Design review of a nanobody against an ArnR1-like winged helix-turn-helix protein

The target was an ArnR1-like winged helix-turn-helix domain-containing protein from the TACK group, possibly one domain of it: MFRKISMSQRRSNIEIVAEILRIAKKGAKKTRIVYGANLNFKMLGEYLAKLEKAGLVVRSQNNGGLIKTTEKGKEYLQQFYGLKKFGVA

The starting binder was a 122-residue nanobody: EVQLVESGGGVVQPGRSLRLSCAASGFTISEYFMHWVRQAPGKGLEWIGNIVSSTLINYNPSLKSLVTISRDDSTNTLYLQMNSLRAEDTAIYYCARGGTYSSSGGRFFSYWGKGTLVTVSS

The two are predicted to dock like this:
Amino acid sequence: MFRKISMSQRRSNIEIVAEILRIAKKGAKKTRIVYGANLNFKMLGEYLAKLEKAGLVVRSQNNGGLIKTTEKGKEYLQQFYGLKKFGVA
Amino acid sequence: EVQLVESGGGVVQPGRSLRLSCAASGFTISEYFMHWVRQAPGKGLEWIGNIVSSTLINYNPSLKSLVTISRDDSTNTLYLQMNSLRAEDTAIYYCARGGTYSSSGGRFFSYWGKGTLVTVSS
């Protein structure tokens, strides 16, 4: 069984990404994601750039840039839940 | 047919570095979450990390300073760089393709290779 060792009480990148993807599953504005994932706009901007490049989110043109989790992003969530059961996240 | 073949293992002295390779065939590695996992003698599986994209790579926090995961999409190959090896790093190292809930029924890894043995011994 894996043992998680944290250098601080901060969330890991995999946890933060999973929170963003979960909130954005049906589309969310940046403000909802910031508050829901306990981030700031600068941090969210940095994460969103990586997630868009990886194909995990897209921006909805119909609603002025709503952030929406892609099918690949939903697969990331499934992998994250598997890692939690495996004792890593 | 999906195949994963690990290579680069062997006997190394403590303190040395080693790079493992995982050649994938039957699928495009950039379309899946690729993982490294190891199993020390008499122990359970230990997740090392995964790569989602060239800029989104996750590591087991206990191993973060010792390993680097990368991939080469043009050769469909996954890599694990290990540094400052210790006797406790002796294990069979596997690469694995992540599964989905719909295909795995709760299993985390849907495909993995036969592994490559790394022995760290003076």

The site considered here was mostly helical. It combined nonpolar target residues such as Ile14, Val17, Leu51, Leu56, Leu83 and Phe86 with more polar ones such as Lys72, Glu75, Tyr76 and Gln79. Numbering runs sequentially along each chain and follows no antibody scheme.

Nothing was measured: all structures and effects on binding were computed. At each step a script mutated the binder, and the variant was compared with the reference, the best design up to then. The first reference was the starting nanobody, which could not be placed on the target with confidence.

Predicted binding deteriorated after Ser30Ile/Phe33Tyr. These CDR1 mutations replaced a small polar side chain with a branched hydrocarbon and added a hydroxyl to a ring. Neither design had a reliable pose, so contacts could not explain the loss.

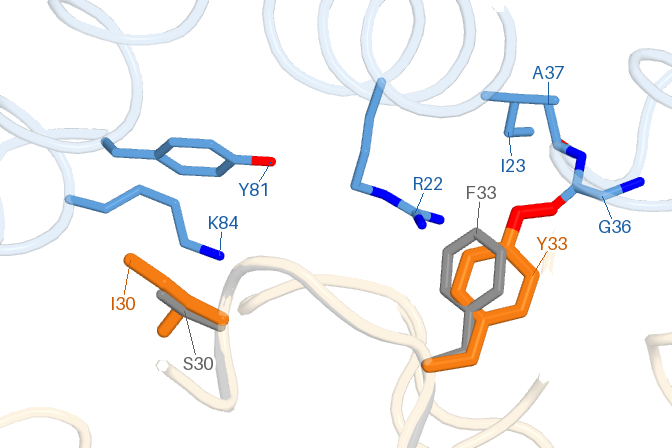
Ser30Ile/Phe33Tyr, with old side chains in gray, new ones in orange and target residues, including Arg22, Ile23 and Tyr81, in blue. In every panel, a dashed line is a polar contact in that particular model; some don't hold up in repeat predictions, and the text doesn't count them.

For Gly99His/Phe109Thr, the prediction was worse binding. CDR3 gained bulk at a flexible glycine and lost an aromatic ring further along, and its placement stayed uncertain.

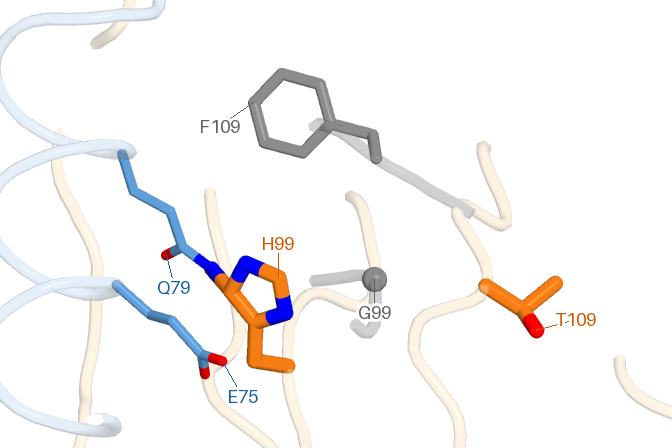
Gly99His/Phe109Thr with target Glu75 and Gln79.

After Thr100Ser/Arg107Lys, the binder was expected to bind about as before. Both CDR3 changes were conservative, keeping a hydroxyl and a positive charge respectively. No dependable pose emerged, and the pair was not kept.

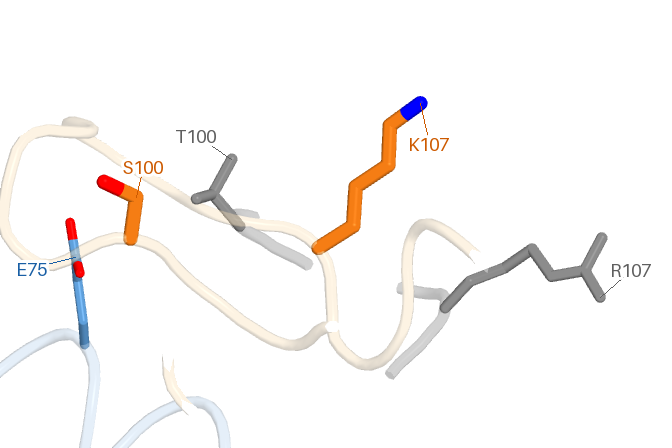
Thr100Ser/Arg107Lys with target Glu75.

The Val52Tyr/Tyr101Leu form was predicted to perform worse than the reference. It added an aromatic ring to CDR2 and removed one from CDR3, with no trustworthy interface to show which mattered.

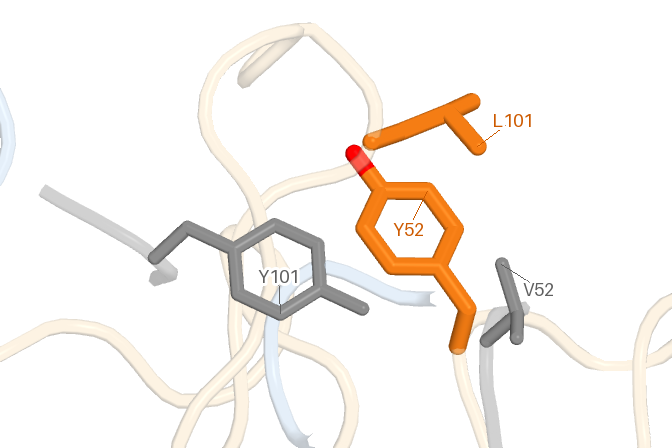
Val52Tyr/Tyr101Leu, with no target residue near enough to draw.

Modelled binding declined after His35Thr/Gly99Asp/Tyr101Val. Smaller branched residues replaced rings in CDR1 and CDR3, and CDR3 acquired a negative charge. The binder still lacked a settled position.

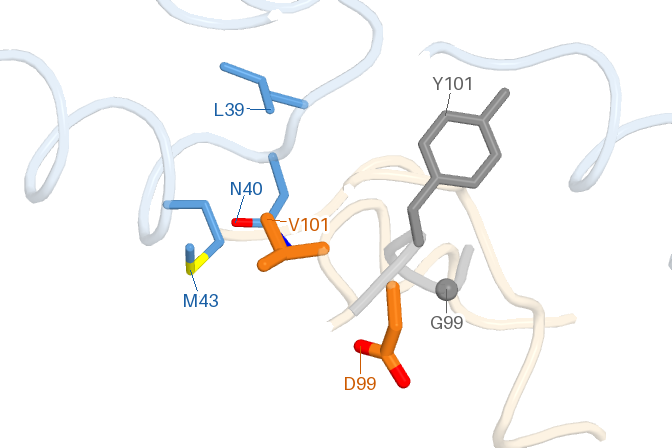
Gly99Asp/Tyr101Val with target Leu39, Asn40 and Met43.

Phe33Ser/Ser53Asn/Gly98Glu came down to worse predicted binding. It altered all three loops, removing a ring and adding an amide and an acid, but the complex was too uncertain to suggest a cause.

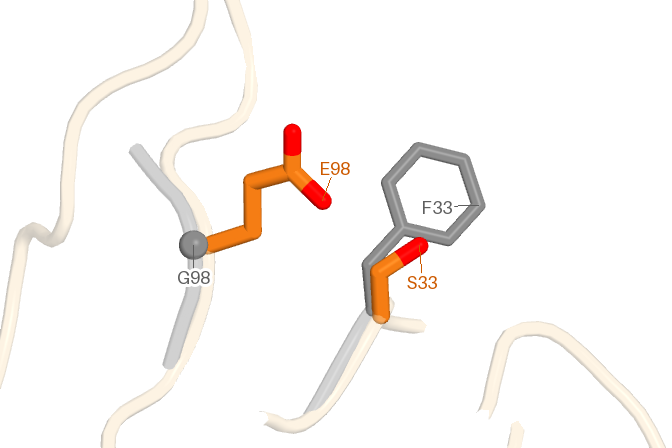
Phe33Ser/Gly98Glu, with no target residue within drawing distance.

After Val52Gln/Thr55Val, the binder was predicted to bind more loosely. One CDR2 position became polar and another nonpolar, again without contacts firm enough to interpret.

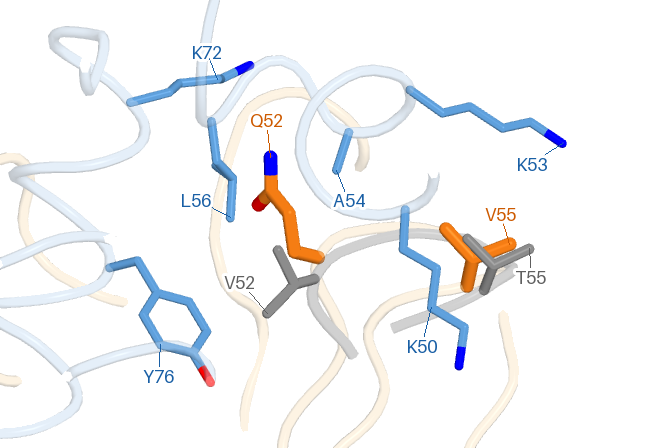
Val52Gln/Thr55Val with target residues including Lys53, Leu56, Lys72 and Tyr76.

The Thr55Gly/Gly99Ser/Phe109Asn form fell below the reference in the predictions. CDR2 gained a glycine, while CDR3 lost a glycine and a hydrophobic ring. The pose remained unresolved, and the starting nanobody was still the reference.

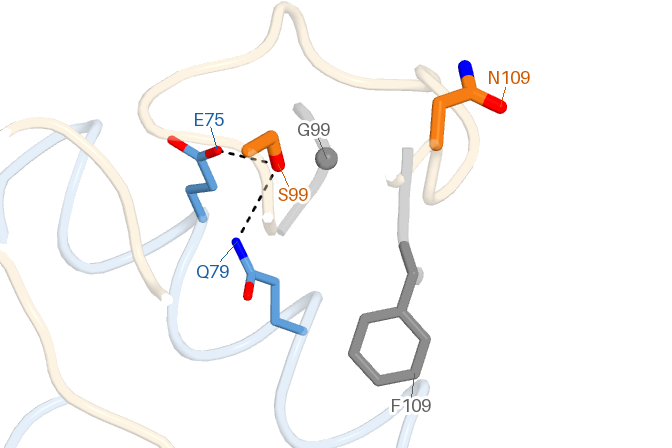
Gly99Ser/Phe109Asn with target Glu75 and Gln79.

Predicted binding improved after Leu56Phe/Phe108Leu, and this variant became the reference. Where placement had been uncertain, there was now a defined interface. In CDR2, the binder's Phe56 lay against target Val17, Leu51, Ala54 and Leu56. In CDR3, Leu108 rested on target Gln79, Gly82, Leu83 and Phe86. A broad ring plausibly covered the first, aliphatic patch better than leucine, while leucine may have fitted the helix surface around Gly82 more easily. The mutations arrived together, so neither earned the credit alone.

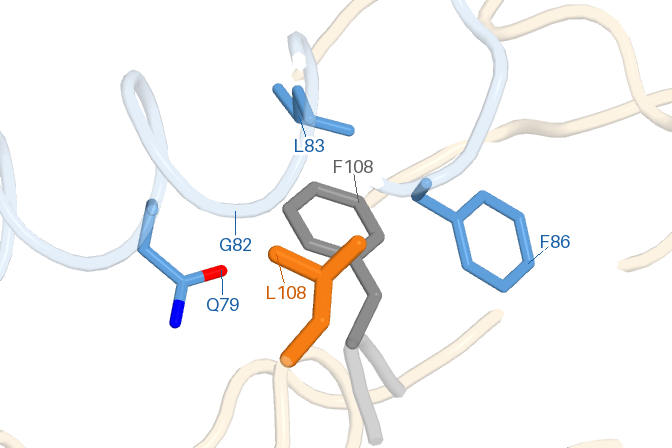
Phe108Leu with target Gln79, Gly82, Leu83 and Phe86.

For Asn58Leu/Leu108Tyr, the computed result was no real change, and the reference stood. The binder's Asn58 had touched target Ile14 and Tyr76; leucine kept both and also reached Asn13 and Val17. Tyr108 left target Gly82, Leu83 and Phe86, instead lying against Gln78 and Gln79 and hydrogen bonding to Glu75. The pose shifted: binder His35 met target Leu83, framework Val37 and Leu45 met target Val88, and Leu45 lost target Phe86. Gains and losses may have roughly cancelled.

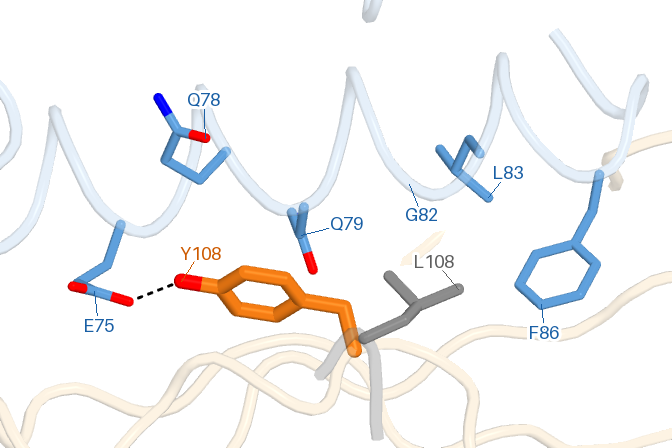
Leu108Tyr with target Glu75, Gln78, Gln79, Gly82, Leu83 and Phe86.

After Phe56Ser/Arg107Ile, the binder was expected to bind far more loosely, and the pair was dropped. The variant could no longer be placed reliably. Arg107 had made no consistent contact, whereas Phe56 had covered the patch around target Val17 and Leu51. A small polar serine could hardly fill that role, making it the more probable cause.

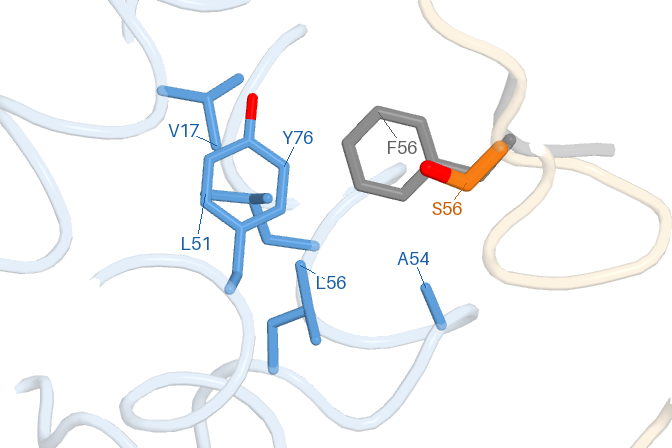
Phe56Ser with target Val17, Leu51, Ala54, Leu56 and Tyr76.

The Thr55Gly/Phe56Leu form was computed to perform far worse than the reference, and it too lost a defined pose. Thr55 had only grazed target Lys53. This suggested that hydrophobicity alone was insufficient at binder position 56 and that the ring's size or shape mattered, although glycine might also have loosened CDR2.

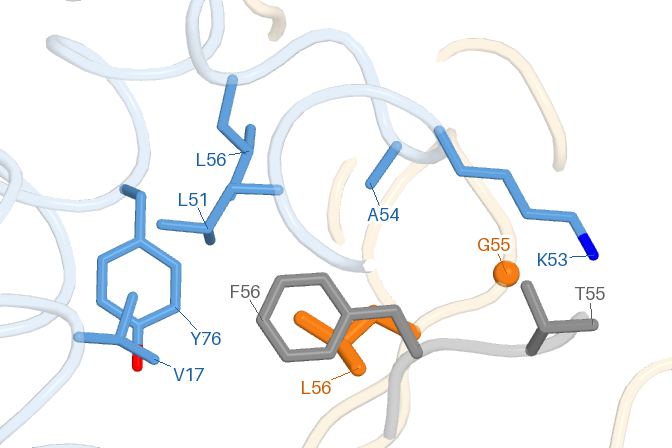
Thr55Gly/Phe56Leu with target residues including Val17, Leu51, Lys53 and Leu56.

Modelled binding improved after Thr55Glu/Tyr101Ser/Phe109Trp, and all three mutations were carried forward. Glu55 turned a glancing contact with target Lys53 into a salt bridge. Tyr101 had only brushed target Glu71, Glu75 and Gln78, while the smaller serine settled against Glu75. Trp109 met target Phe86, as phenylalanine had, but offered a larger ring system. Charge pairing, a closer CDR3 fit and added aromatic surface were all possible contributors.

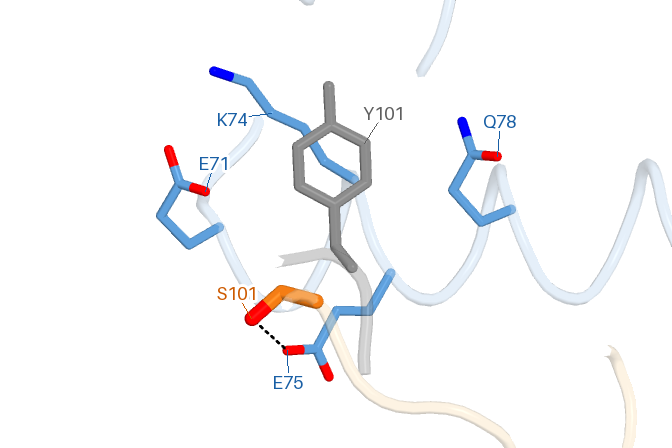
Tyr101Ser with target Glu71, Lys74, Glu75 and Gln78.

Phe56Leu/Leu108Tyr/Trp109Phe meant much worse predicted binding and was not kept. No reliable pose survived. In the reference, Phe56 had covered its aliphatic patch plus target Lys50 and Tyr76. Leu108 had contacted target Gln79, Gly82 and Leu83, with a backbone hydrogen bond to Gln79, and Trp109 had met target Phe86. Because Tyr108 and Phe109 had been tolerated together earlier, suspicion fell mainly on the loss of Phe56.

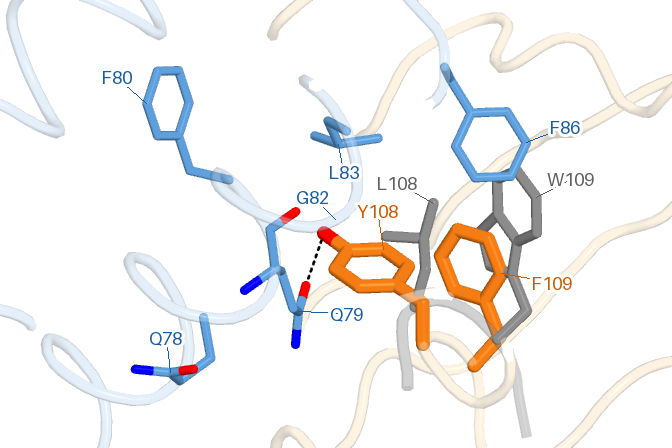
Leu108Tyr/Trp109Phe with target residues including Gln79, Gly82, Leu83 and Phe86.

After Glu55Val/Thr100Ser, the binder was predicted to bind tighter, and it became the reference. Val55 gave up the salt bridge to target Lys53 and made no lasting contact, while Ser100 skimmed target Glu75 as threonine had. These contacts did not explain the gain. Elsewhere, binder Val52 gained a backbone hydrogen bond to target Lys72, and binder Asn58 packed against and hydrogen bonded to target Tyr76, although binder Gly99 lost its backbone bond to target Gln79. The benefit may have been indirect, through a better seated CDR2.

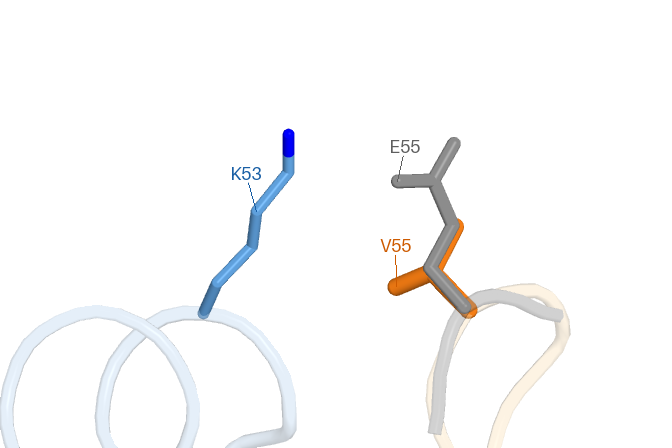
Glu55Val with target Lys53.

The Ser53Gly/Asn58Asp form was predicted to fall far below the reference. Ser53 had lightly touched target Ala54 and Lys72, and glycine retained only the latter. Asp58 kept the contact with target Ile14 and the hydrogen bond to Tyr76, and added one to Asn13, but no longer packed against Tyr76. Binder Val52 lost target Leu56 and its bond to Lys72, and binder Ser101 also lost Lys72. A charge beside nonpolar Ile14 may have been costly where neutral asparagine and leucine were accepted, or glycine may have unsettled the loop.

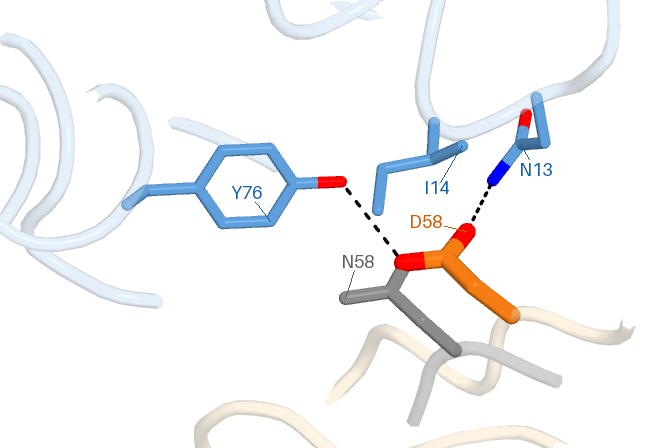
Asn58Asp with target Asn13, Ile14 and Tyr76.

Predicted binding deteriorated sharply after Val52Thr/Ser100Tyr/Ser102Gly. Val52 had lain against target Leu56 and Tyr76 with a backbone bond to Lys72; threonine, similar in shape but polar, held none of these. Tyr100 made fuller contact than serine, reaching target Glu75 and Gln78, while Gly102 lost a faint touch on target Glu71. Binder Ser101 also left target Lys72, and binder Ser104 left target Lys74 and Glu75. Either a hydroxyl in a nonpolar spot or a rearranged CDR3 could have been responsible.

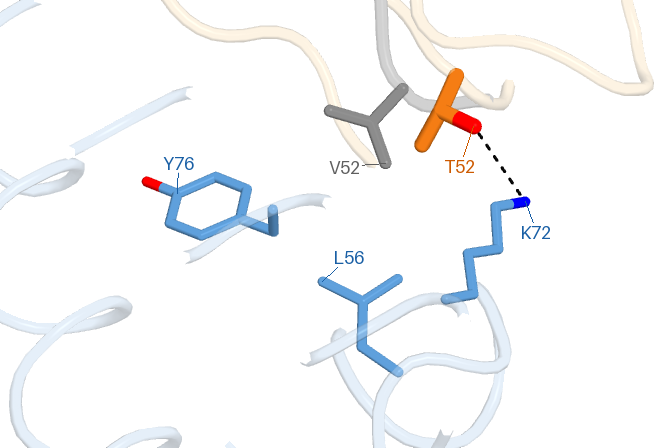
Val52Thr with target Leu56, Lys72 and Tyr76.

The best design overall was the reference set by the Glu55Val/Thr100Ser step: EVQLVESGGGVVQPGRSLRLSCAASGFTISEYFMHWVRQAPGKGLEWIGNIVSSVFINYNPSLKSLVTISRDDSTNTLYLQMNSLRAEDTAIYYCARGGSSSSSGGRLWSYWGKGTLVTVSS

It differed from the start by Thr55Val/Leu56Phe/Thr100Ser/Tyr101Ser/Phe108Leu/Phe109Trp, had a confidently modelled interface, and was predicted to bind far better.

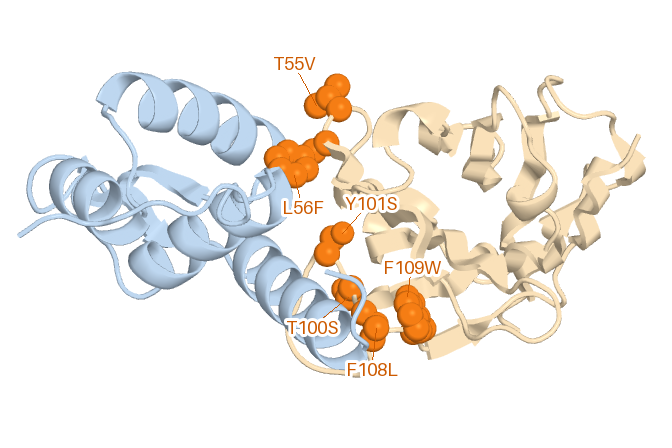
The whole final complex, with the target in pale blue, the binder in pale orange and side chains that differ from the start as orange spheres.

The predictions favored a binder that covered two hydrophobic areas. At the first, around target Val17, Leu51, Leu56 and Tyr76, they favored phenylalanine at binder position 56, supported by nonpolar Val52 and a neutral residue at 58. At the second, around target Leu83, Phe86 and Val88, they favored aliphatic Leu108 and aromatic Trp109, backed by framework Leu45 and Trp47. Between the two, binder Phe33 lay along the target helix from Lys72 to Gln79, His35 hydrogen bonded to target Gln79, and the small CDR3 residues Ser101, Ser104 and Gly105 fitted against target Lys72, Lys74 and Glu75.

The clearest thing to avoid was replacing Phe56, since every variant that did so lost its pose, although none changed it alone. Combinations that put polarity at binder position 52, charge at 58 or new glycines in CDR2 were also disfavored. The salt bridge to target Lys53 was dispensable, and an added hydrogen bond did not rescue predicted binding when the surrounding packing was lost.